# Redesigning a minibinder for Exosporium protein C

The target is Exosporium protein C from Cohnella.

Target sequence: MTRLLDARTSQNSSFARSLAIPLLPPSQEALFAVVGLNCLDPSGIVRAEFTASVSIQYEPGGLRDVTISVYRQLVRGNAALSGTVLVYTATLSEPTLVDASVRVFTVSGNDYDIPAEENSAVKYTVYVSGNATGMVRVGPESFSASLYCD

Starting binder: MRRVSLKNFDELIAFLERLRDELSAAEDGGNAFLVAIEVDEDGRLNVYMYPGGSAPAAREQISQEIEFYRALAQ

Here is the predicted structure of the unmutated complex.
Amino acid sequence: MTRLLDARTSQNSSFARSLAIPLLPPSQEALFAVVGLNCLDPSGIVRAEFTASVSIQYEPGGLRDVTISVYRQLVRGNAALSGTVLVYTATLSEPTLVDASVRVFTVSGNDYDIPAEENSAVKYTVYVSGNATGMVRVGPESFSASLYCD
Amino acid sequence: MRRVSLKNFDELIAFLERLRDELSAAEDGGNAFLVAIEVDEDGRLNVYMYPGGSAPAAREQISQEIEFYRALAQ
């Protein structure tokens, strides 16, 4: 039987051009979202569904990549039940651009069969990175996650 | 990016409250940051600070972290 355990949203920025945070290559990850989800009395398979979105202004230039990475840690009280592990990554490659432009990079993903324990919590930390200069986080940015058991 | 290592939830919550107060005193986005918190194998709470977010969004994120770890401490 499917049951919603918890749902949370992290809204770092709601509006276009509300940010101006350069991506710092090579491959330095920048945090843009955090959620913690309670896992009370789970039964069956524990899974999460999530959506992440970042908005990138590109200066004119060659091919560039933007990557979103989602990490999970399982905790109970003051104890780590797991290390922090990468559970999802997605890359958008933008071709060579003549003019500056803005792209909204939105992804949906799942974290299936989470080894969660009774009365634990699932912590997601979400990062964005780029492989070159000339990319700026301009907003909006968000992450939402819903935790289920089946 | 700075890492601060804390021993327990009381230290963590006090540290987060100080960070939130600093954001409330700042008027521009130059001081805005988000925090990632990891519990390591020894039970220490490692706080990593990242430039990002508007000041209101950063204050909200820190408030959510305080609520989350207060609930875990009980």

Every structure and binding effect described here is a computational prediction, not a measurement.

## 1. Leu34 to Ser

Binder Leu34, on the second strand, rests against target Leu31 and Phe32. Versus the starting design, the Ser variant is predicted to be a far weaker binder. It has no reliable docked position, probably because a small polar group leaves those greasy residues uncovered.

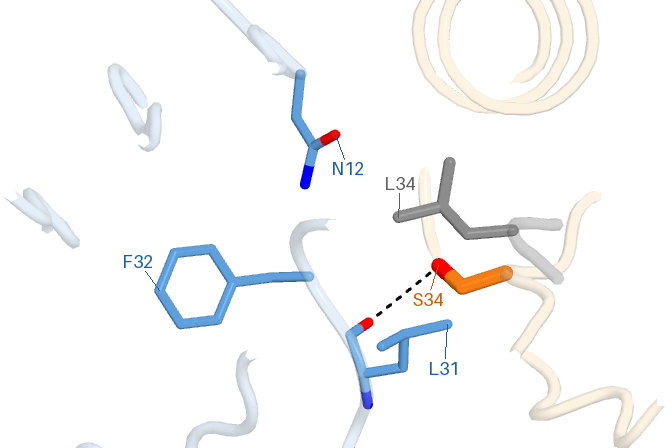
Leu34 to Ser near target Asn12, Leu31 and Phe32, with the old side chain gray, the new one orange and the target blue. These views use one predicted model apiece and draw its polar contacts as dashes; the discussion ignores those that don't recur across predictions.

## 2. Leu34 to Phe

The same binder leucine, beside target Leu31 and Phe32, now becomes aromatic. According to the prediction, this variant binds worse than the starting design. Its placement is also uncertain. Shape seems to matter along with hydrophobicity, and Leu34 stays.

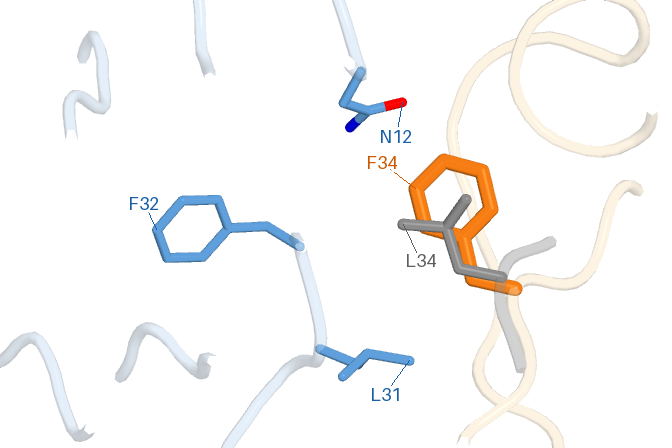
Leu34 to Phe near target Asn12, Leu31 and Phe32.

## 3. Phe9 to Ile

In the binder's first helix, Phe9 lies against target loop residues Gly77 and Asn78. For Ile, the predicted verdict is strongly favorable, making this the best design so far. Ile9 touches the same residues, so contacts alone don't explain the gain. A compact side chain may fit the loop more easily.

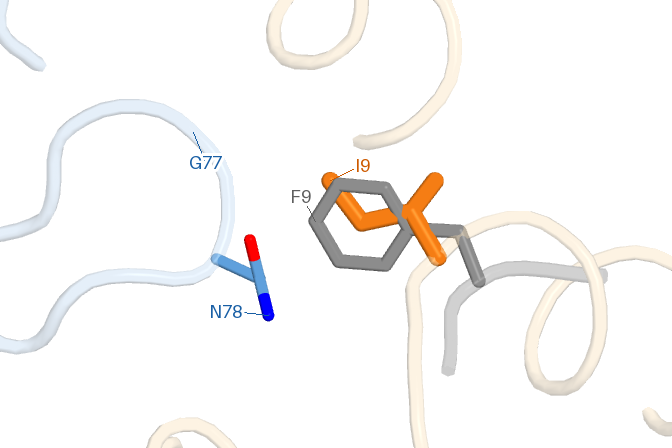
Phe9 to Ile beside target Gly77 and Asn78.

## 4. Leu45 to Asn, Leu72 to Val

Binder Leu45, on the third strand, grazes target Asn78, while Leu72, in the second helix, meets target Gly77. With both replacements, the binder is expected to bind far worse, so neither is kept. No dependable complex emerges. Lost hydrophobic bulk at either site could be responsible.

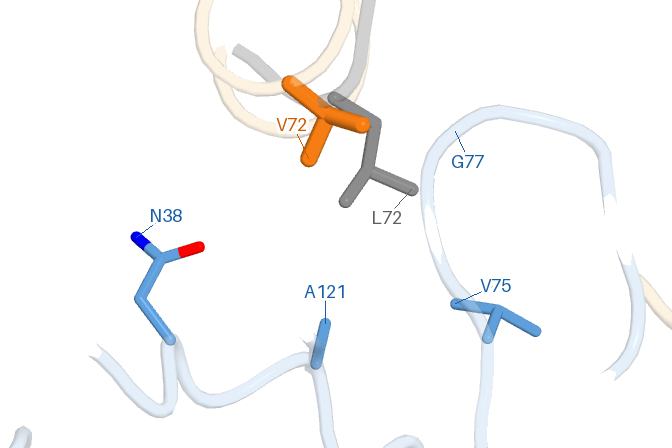
Leu72 to Val near target Asn38, Val75, Gly77 and Ala121.

## 5. Ile9 to Thr, Glu38 to His

Binder Ile9 sits against target Gly77 and Asn78, and Glu38, on the second strand, hydrogen-bonds to target Thr84. Versus the best design so far, this variant is predicted to be weaker and is dropped.

His38 keeps the bond and leans on Thr84, and binder Tyr50 gains contact with target Ala30, but Thr9 only skims its loop. That looser fit may be the cost, though neither replacement is tested alone.

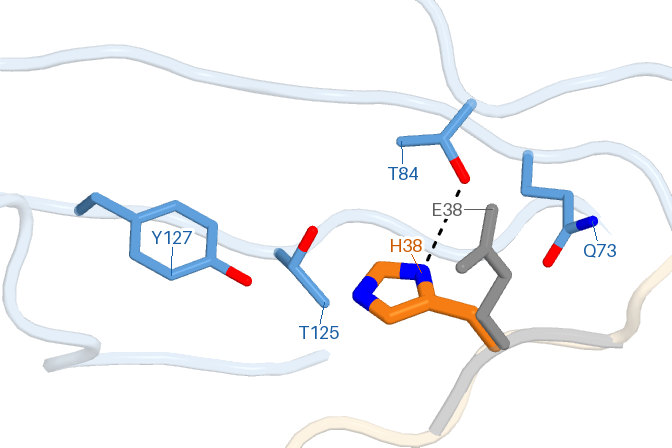
Glu38 to His near target Gln73, Thr84, Thr125 and Tyr127.

## 6. Asp40 to Gly

Asp40, on the binder's second strand, just brushes target Ala80. According to the prediction, the Gly variant binds about as well as the best design so far, which stands. The contact remains faint, suggesting that the aspartate contributes little.

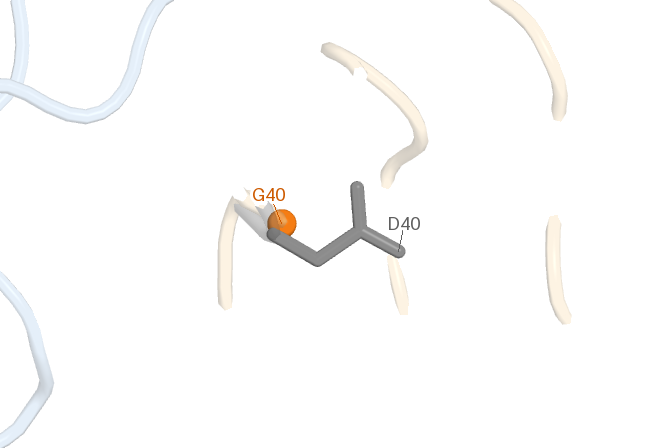
Asp40 to Gly, with no target residue close enough to draw.

## 7. Lys7 to Leu, Val39 to Asp, Leu72 to Lys

Binder loop residue Lys7 grazes target Asn78, and Leu72 meets target Gly77. Val39, on the second strand, forms a backbone hydrogen bond to target Gln73 and nestles among Val75, Asn78, Ala79 and Ala80. The predicted verdict is strongly unfavorable, and the variant is set aside.

It cannot be placed with confidence. Charges at 39 and 72 probably suit this largely nonpolar patch poorly, though the individual effects are unknown.

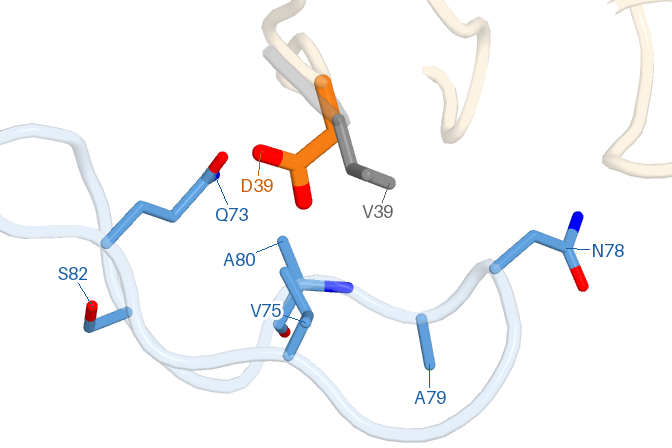
Val39 to Asp, laid onto the earlier design's pose, near target Gln73, Val75, Asn78, Ala79 and Ala80.

## 8. Tyr50 to Met

Tyr50, on the binder's third strand, lies against target Leu31 and Tyr127. With Met in place, the binder is expected to bind far worse, so Tyr stays. Met reaches the same partners, leaving the loss unexplained by contacts. A flat, rigid ring may cover them better than a flexible chain.

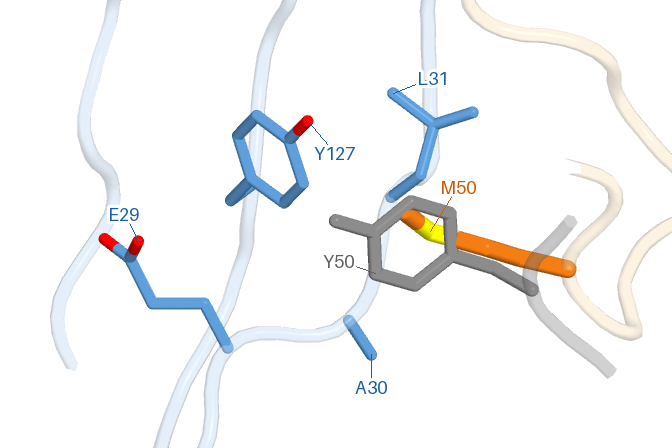
Tyr50 to Met near target Glu29, Ala30, Leu31 and Tyr127.

## 9. Phe33 to Val, Val39 to Ile

On the binder's second strand, Phe33 makes no lasting target contact, while Val39 bonds to target Gln73 and sits among Val75 and the Asn78–Ala80 loop. Versus the best design so far, this variant is predicted to be stronger, and both replacements carry forward.

Val33 also stays off the target, and Ile39 keeps valine's contacts. Its extra carbon may fill the site better, but Val33 could be helping indirectly.

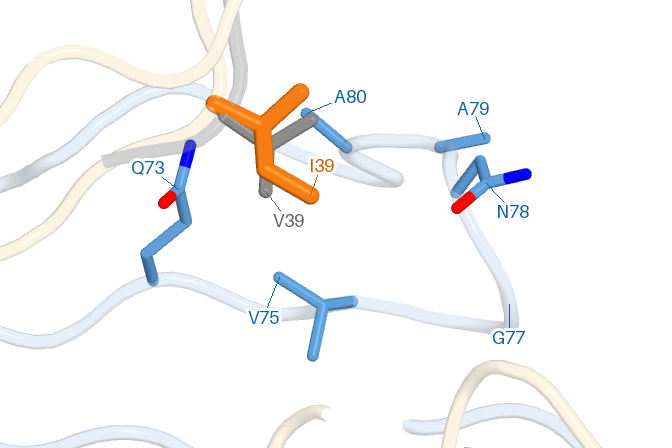
Val39 to Ile near target Gln73, Val75, Asn78, Ala79 and Ala80.

## 10. Ala36 to Gly

Ala36, on the binder's second strand, touches target Leu31. According to the prediction, the Gly variant binds worse, so Ala remains. Gly36 only skims target Leu31 and Val34. A new backbone hydrogen bond from binder Gly53 to target Asn12 apparently cannot offset the missing methyl group or a floppier strand.

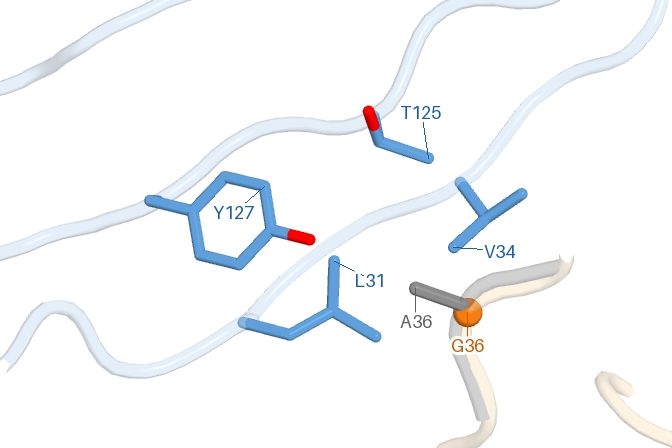
Ala36 to Gly near target Leu31, Val34, Thr125 and Tyr127.

## 11. Gly29 to Asp, Leu45 to Pro, Glu60 to Arg

In the best design so far, binder Gly29 (in a loop), Leu45 and Glu60 (second helix) all lack persistent target contacts. The predicted verdict is neutral, and nothing is carried forward. Arg60 hydrogen-bonds to the backbone of target Gln11, while binder Ile39 loses touch with target Val75. These changes may cancel, or both may be minor.

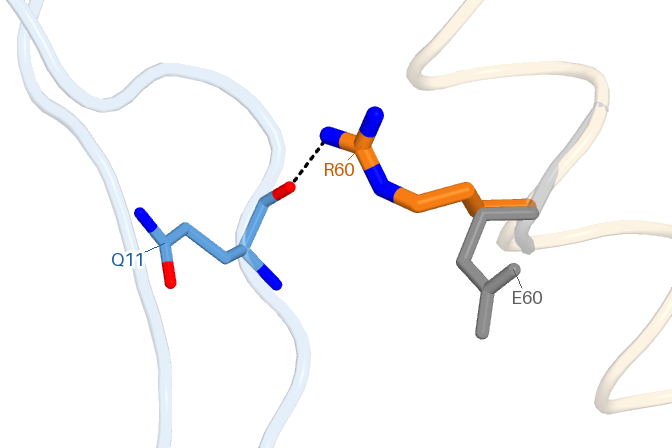
Glu60 to Arg beside target Gln11.

## 12. Leu23 to Val, Leu45 to Pro

Neither binder Leu23, in the first helix, nor Leu45 consistently reaches the target. With both replaced, the binder is expected to bind about the same, and the leucines stay. Neither new residue engages the target, and Ile39 again loses target Val75. Position 45 seems tolerant, which hints that Val72 mattered more in variant 4.

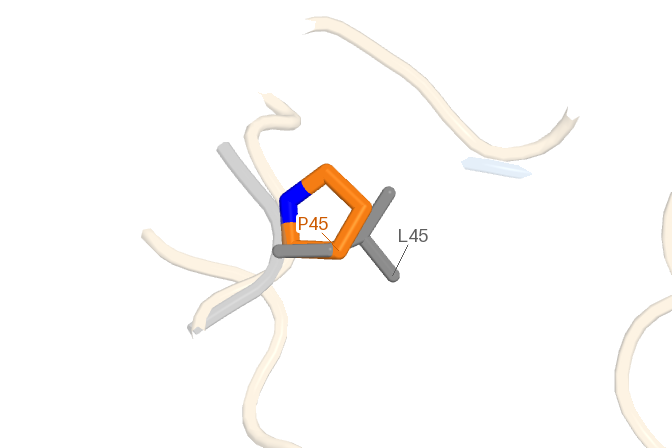
Leu45 to Pro, with no target residue close enough to draw.

## 13. Asp40 to Leu, Ala57 to Asp

Binder Asp40 brushes target Ala80, and Ala57, in the second helix, rests on target Asn12. Versus the best design so far, this variant is predicted to be weaker and is not kept.

Both contacts persist, and binder Gly53 gains a backbone bond to Asn12, so contacts don't account for the decline. Crowding a charge against the target at 57 may hurt, but Leu40 cannot be ruled out.

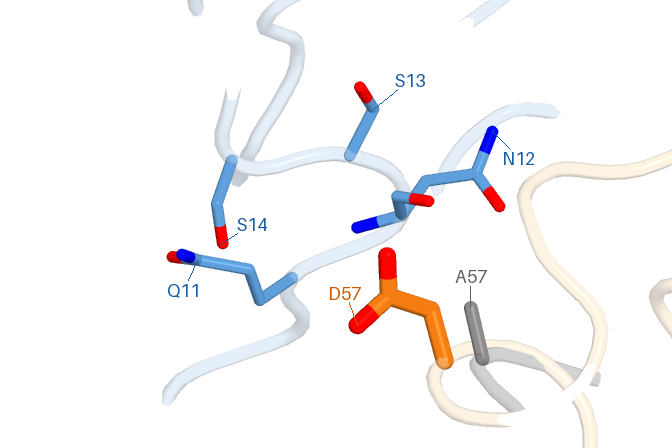
Ala57 to Asp near target Gln11, Asn12, Ser13 and Ser14.

## 14. Val35 to Phe, Glu65 to Arg

Val35, on the binder's second strand, grazes target Leu31 and Val34, while Glu65, in the second helix, forms a salt bridge with target Lys123. According to the prediction, this variant binds far worse, and it is discarded. Its docking is unresolved. Arg65 would turn attraction to Lys123 into repulsion, and bulky Phe35 could also disturb the fit.

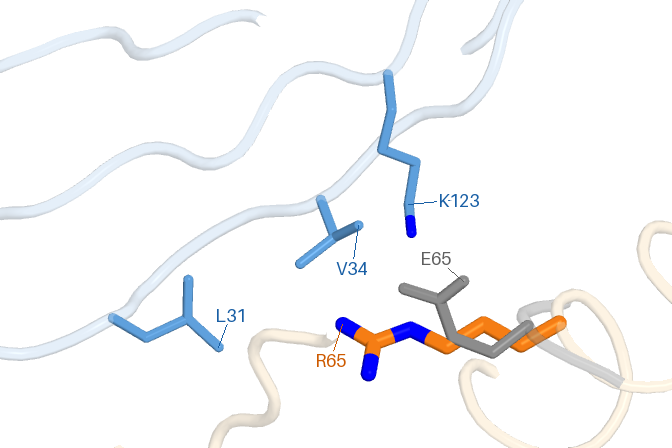
Glu65 to Arg, laid onto the earlier design's pose, near target Leu31, Val34 and Lys123.

## 15. Gly52 to Ile, Gly53 to Leu, Ser54 to His

This binder loop makes only glancing contacts: Gly52 with target Ile21, Gly53 with Asn12, Leu19 and Ile21, and Ser54 with Asn12 and Leu19. The predicted verdict is favorable, and this becomes the best design so far.

Ile52 now settles against target Ile21 and His54 against Leu19, while Leu53 brushes Ala20. The larger side chains probably bury more of this hydrophobic loop, though none can be credited individually.

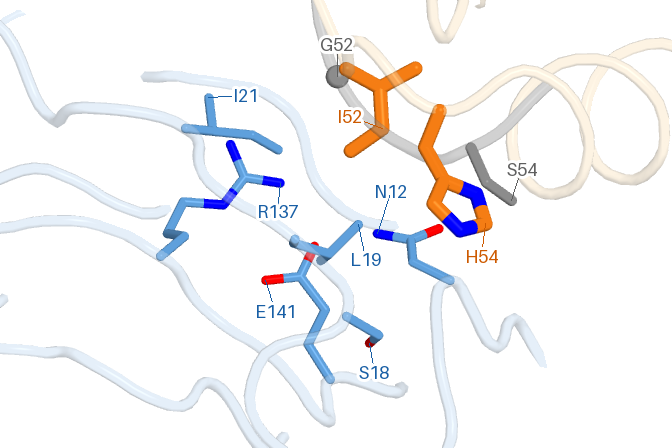
Gly52 to Ile and Ser54 to His near target Asn12, Ser18, Leu19 and Ile21.

## 16. Tyr69 to Gln

Tyr69, in the binder's second helix, hydrogen-bonds to target Lys123. With Gln in place, the binder is expected to bind far worse, so Tyr stays. No trustworthy binding arrangement appears. Gln can also hydrogen-bond, but may lack the reach or rigidity needed here.

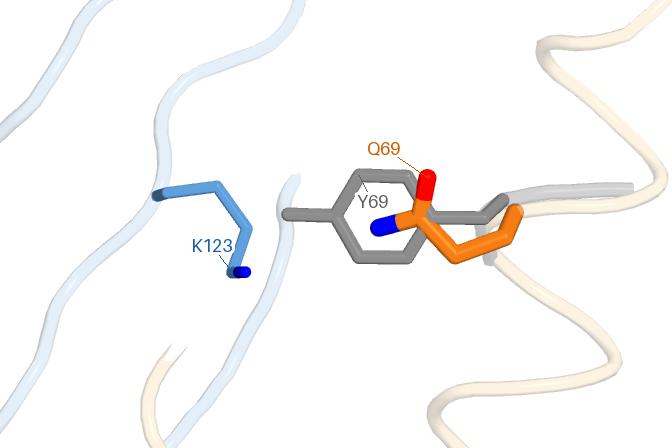
Tyr69 to Gln, laid onto the earlier design's pose, beside target Lys123.

## 17. Tyr69 to Ile

Binder Tyr69, the partner of target Lys123, now becomes purely hydrophobic. Versus the best design so far, this variant is predicted to be far weaker, and it is dropped. Its position is again uncertain. Together with Gln, it suggests that the site needs tyrosine's combination of ring and hydroxyl.

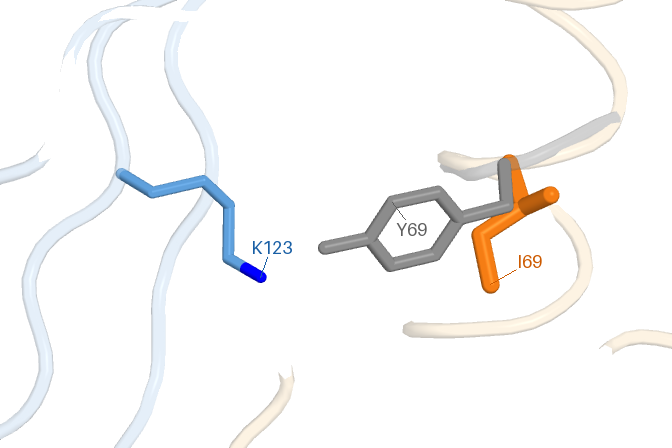
Tyr69 to Ile, laid onto the earlier design's pose, beside target Lys123.

## What this target wants

Variant 15 is the best overall, with a confidently modelled interface and far stronger predicted binding than the start. It carries Phe9 to Ile, Phe33 to Val, Val39 to Ile, Gly52 to Ile, Gly53 to Leu and Ser54 to His.

Final binder: MRRVSLKNIDELIAFLERLRDELSAAEDGGNAVLVAIEIDEDGRLNVYMYPILHAPAAREQISQEIEFYRALAQ

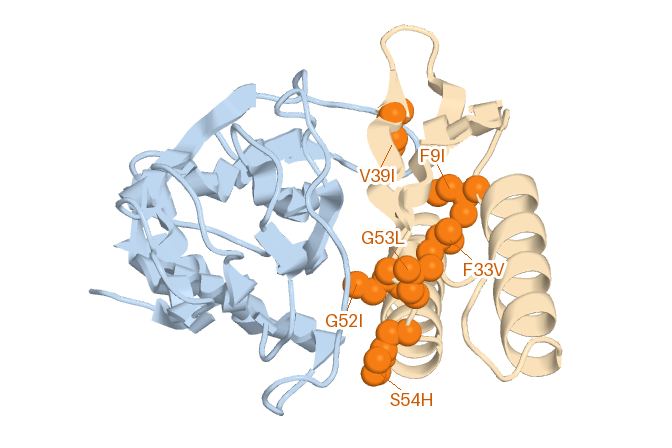
The final complex, with the target pale blue, the binder pale orange and side chains that differ from the start as orange spheres.

Around target Leu31, the predictions favor closely fitted binder side chains: leucine at 34, alanine's methyl at 36 and a tyrosine ring at 50. Along the target's Val75–Ala80 stretch, they favor aliphatic Ile9, Ile39 and Leu72, with Ile9 and Ile39 making backbone bonds to target Asn78 and Gln73. Larger side chains across binder loop 52–54 appear to suit target Leu19 and Ile21.

Target Lys123 is met by acidic Glu65 and hydrogen-bonding Tyr69 on the binder, alongside Phe68, which is never varied. Binder Glu38 bonds to target Thr84, and small Ala57 sits against target Asn12.

The predictions argue against Ser or Phe at binder position 34, Gly at 36, Met at 50, and Gln or Ile at 69. More tentatively, since these come from combined replacements, they disfavor charges at 39, 57 and 72 and a positive charge facing target Lys123.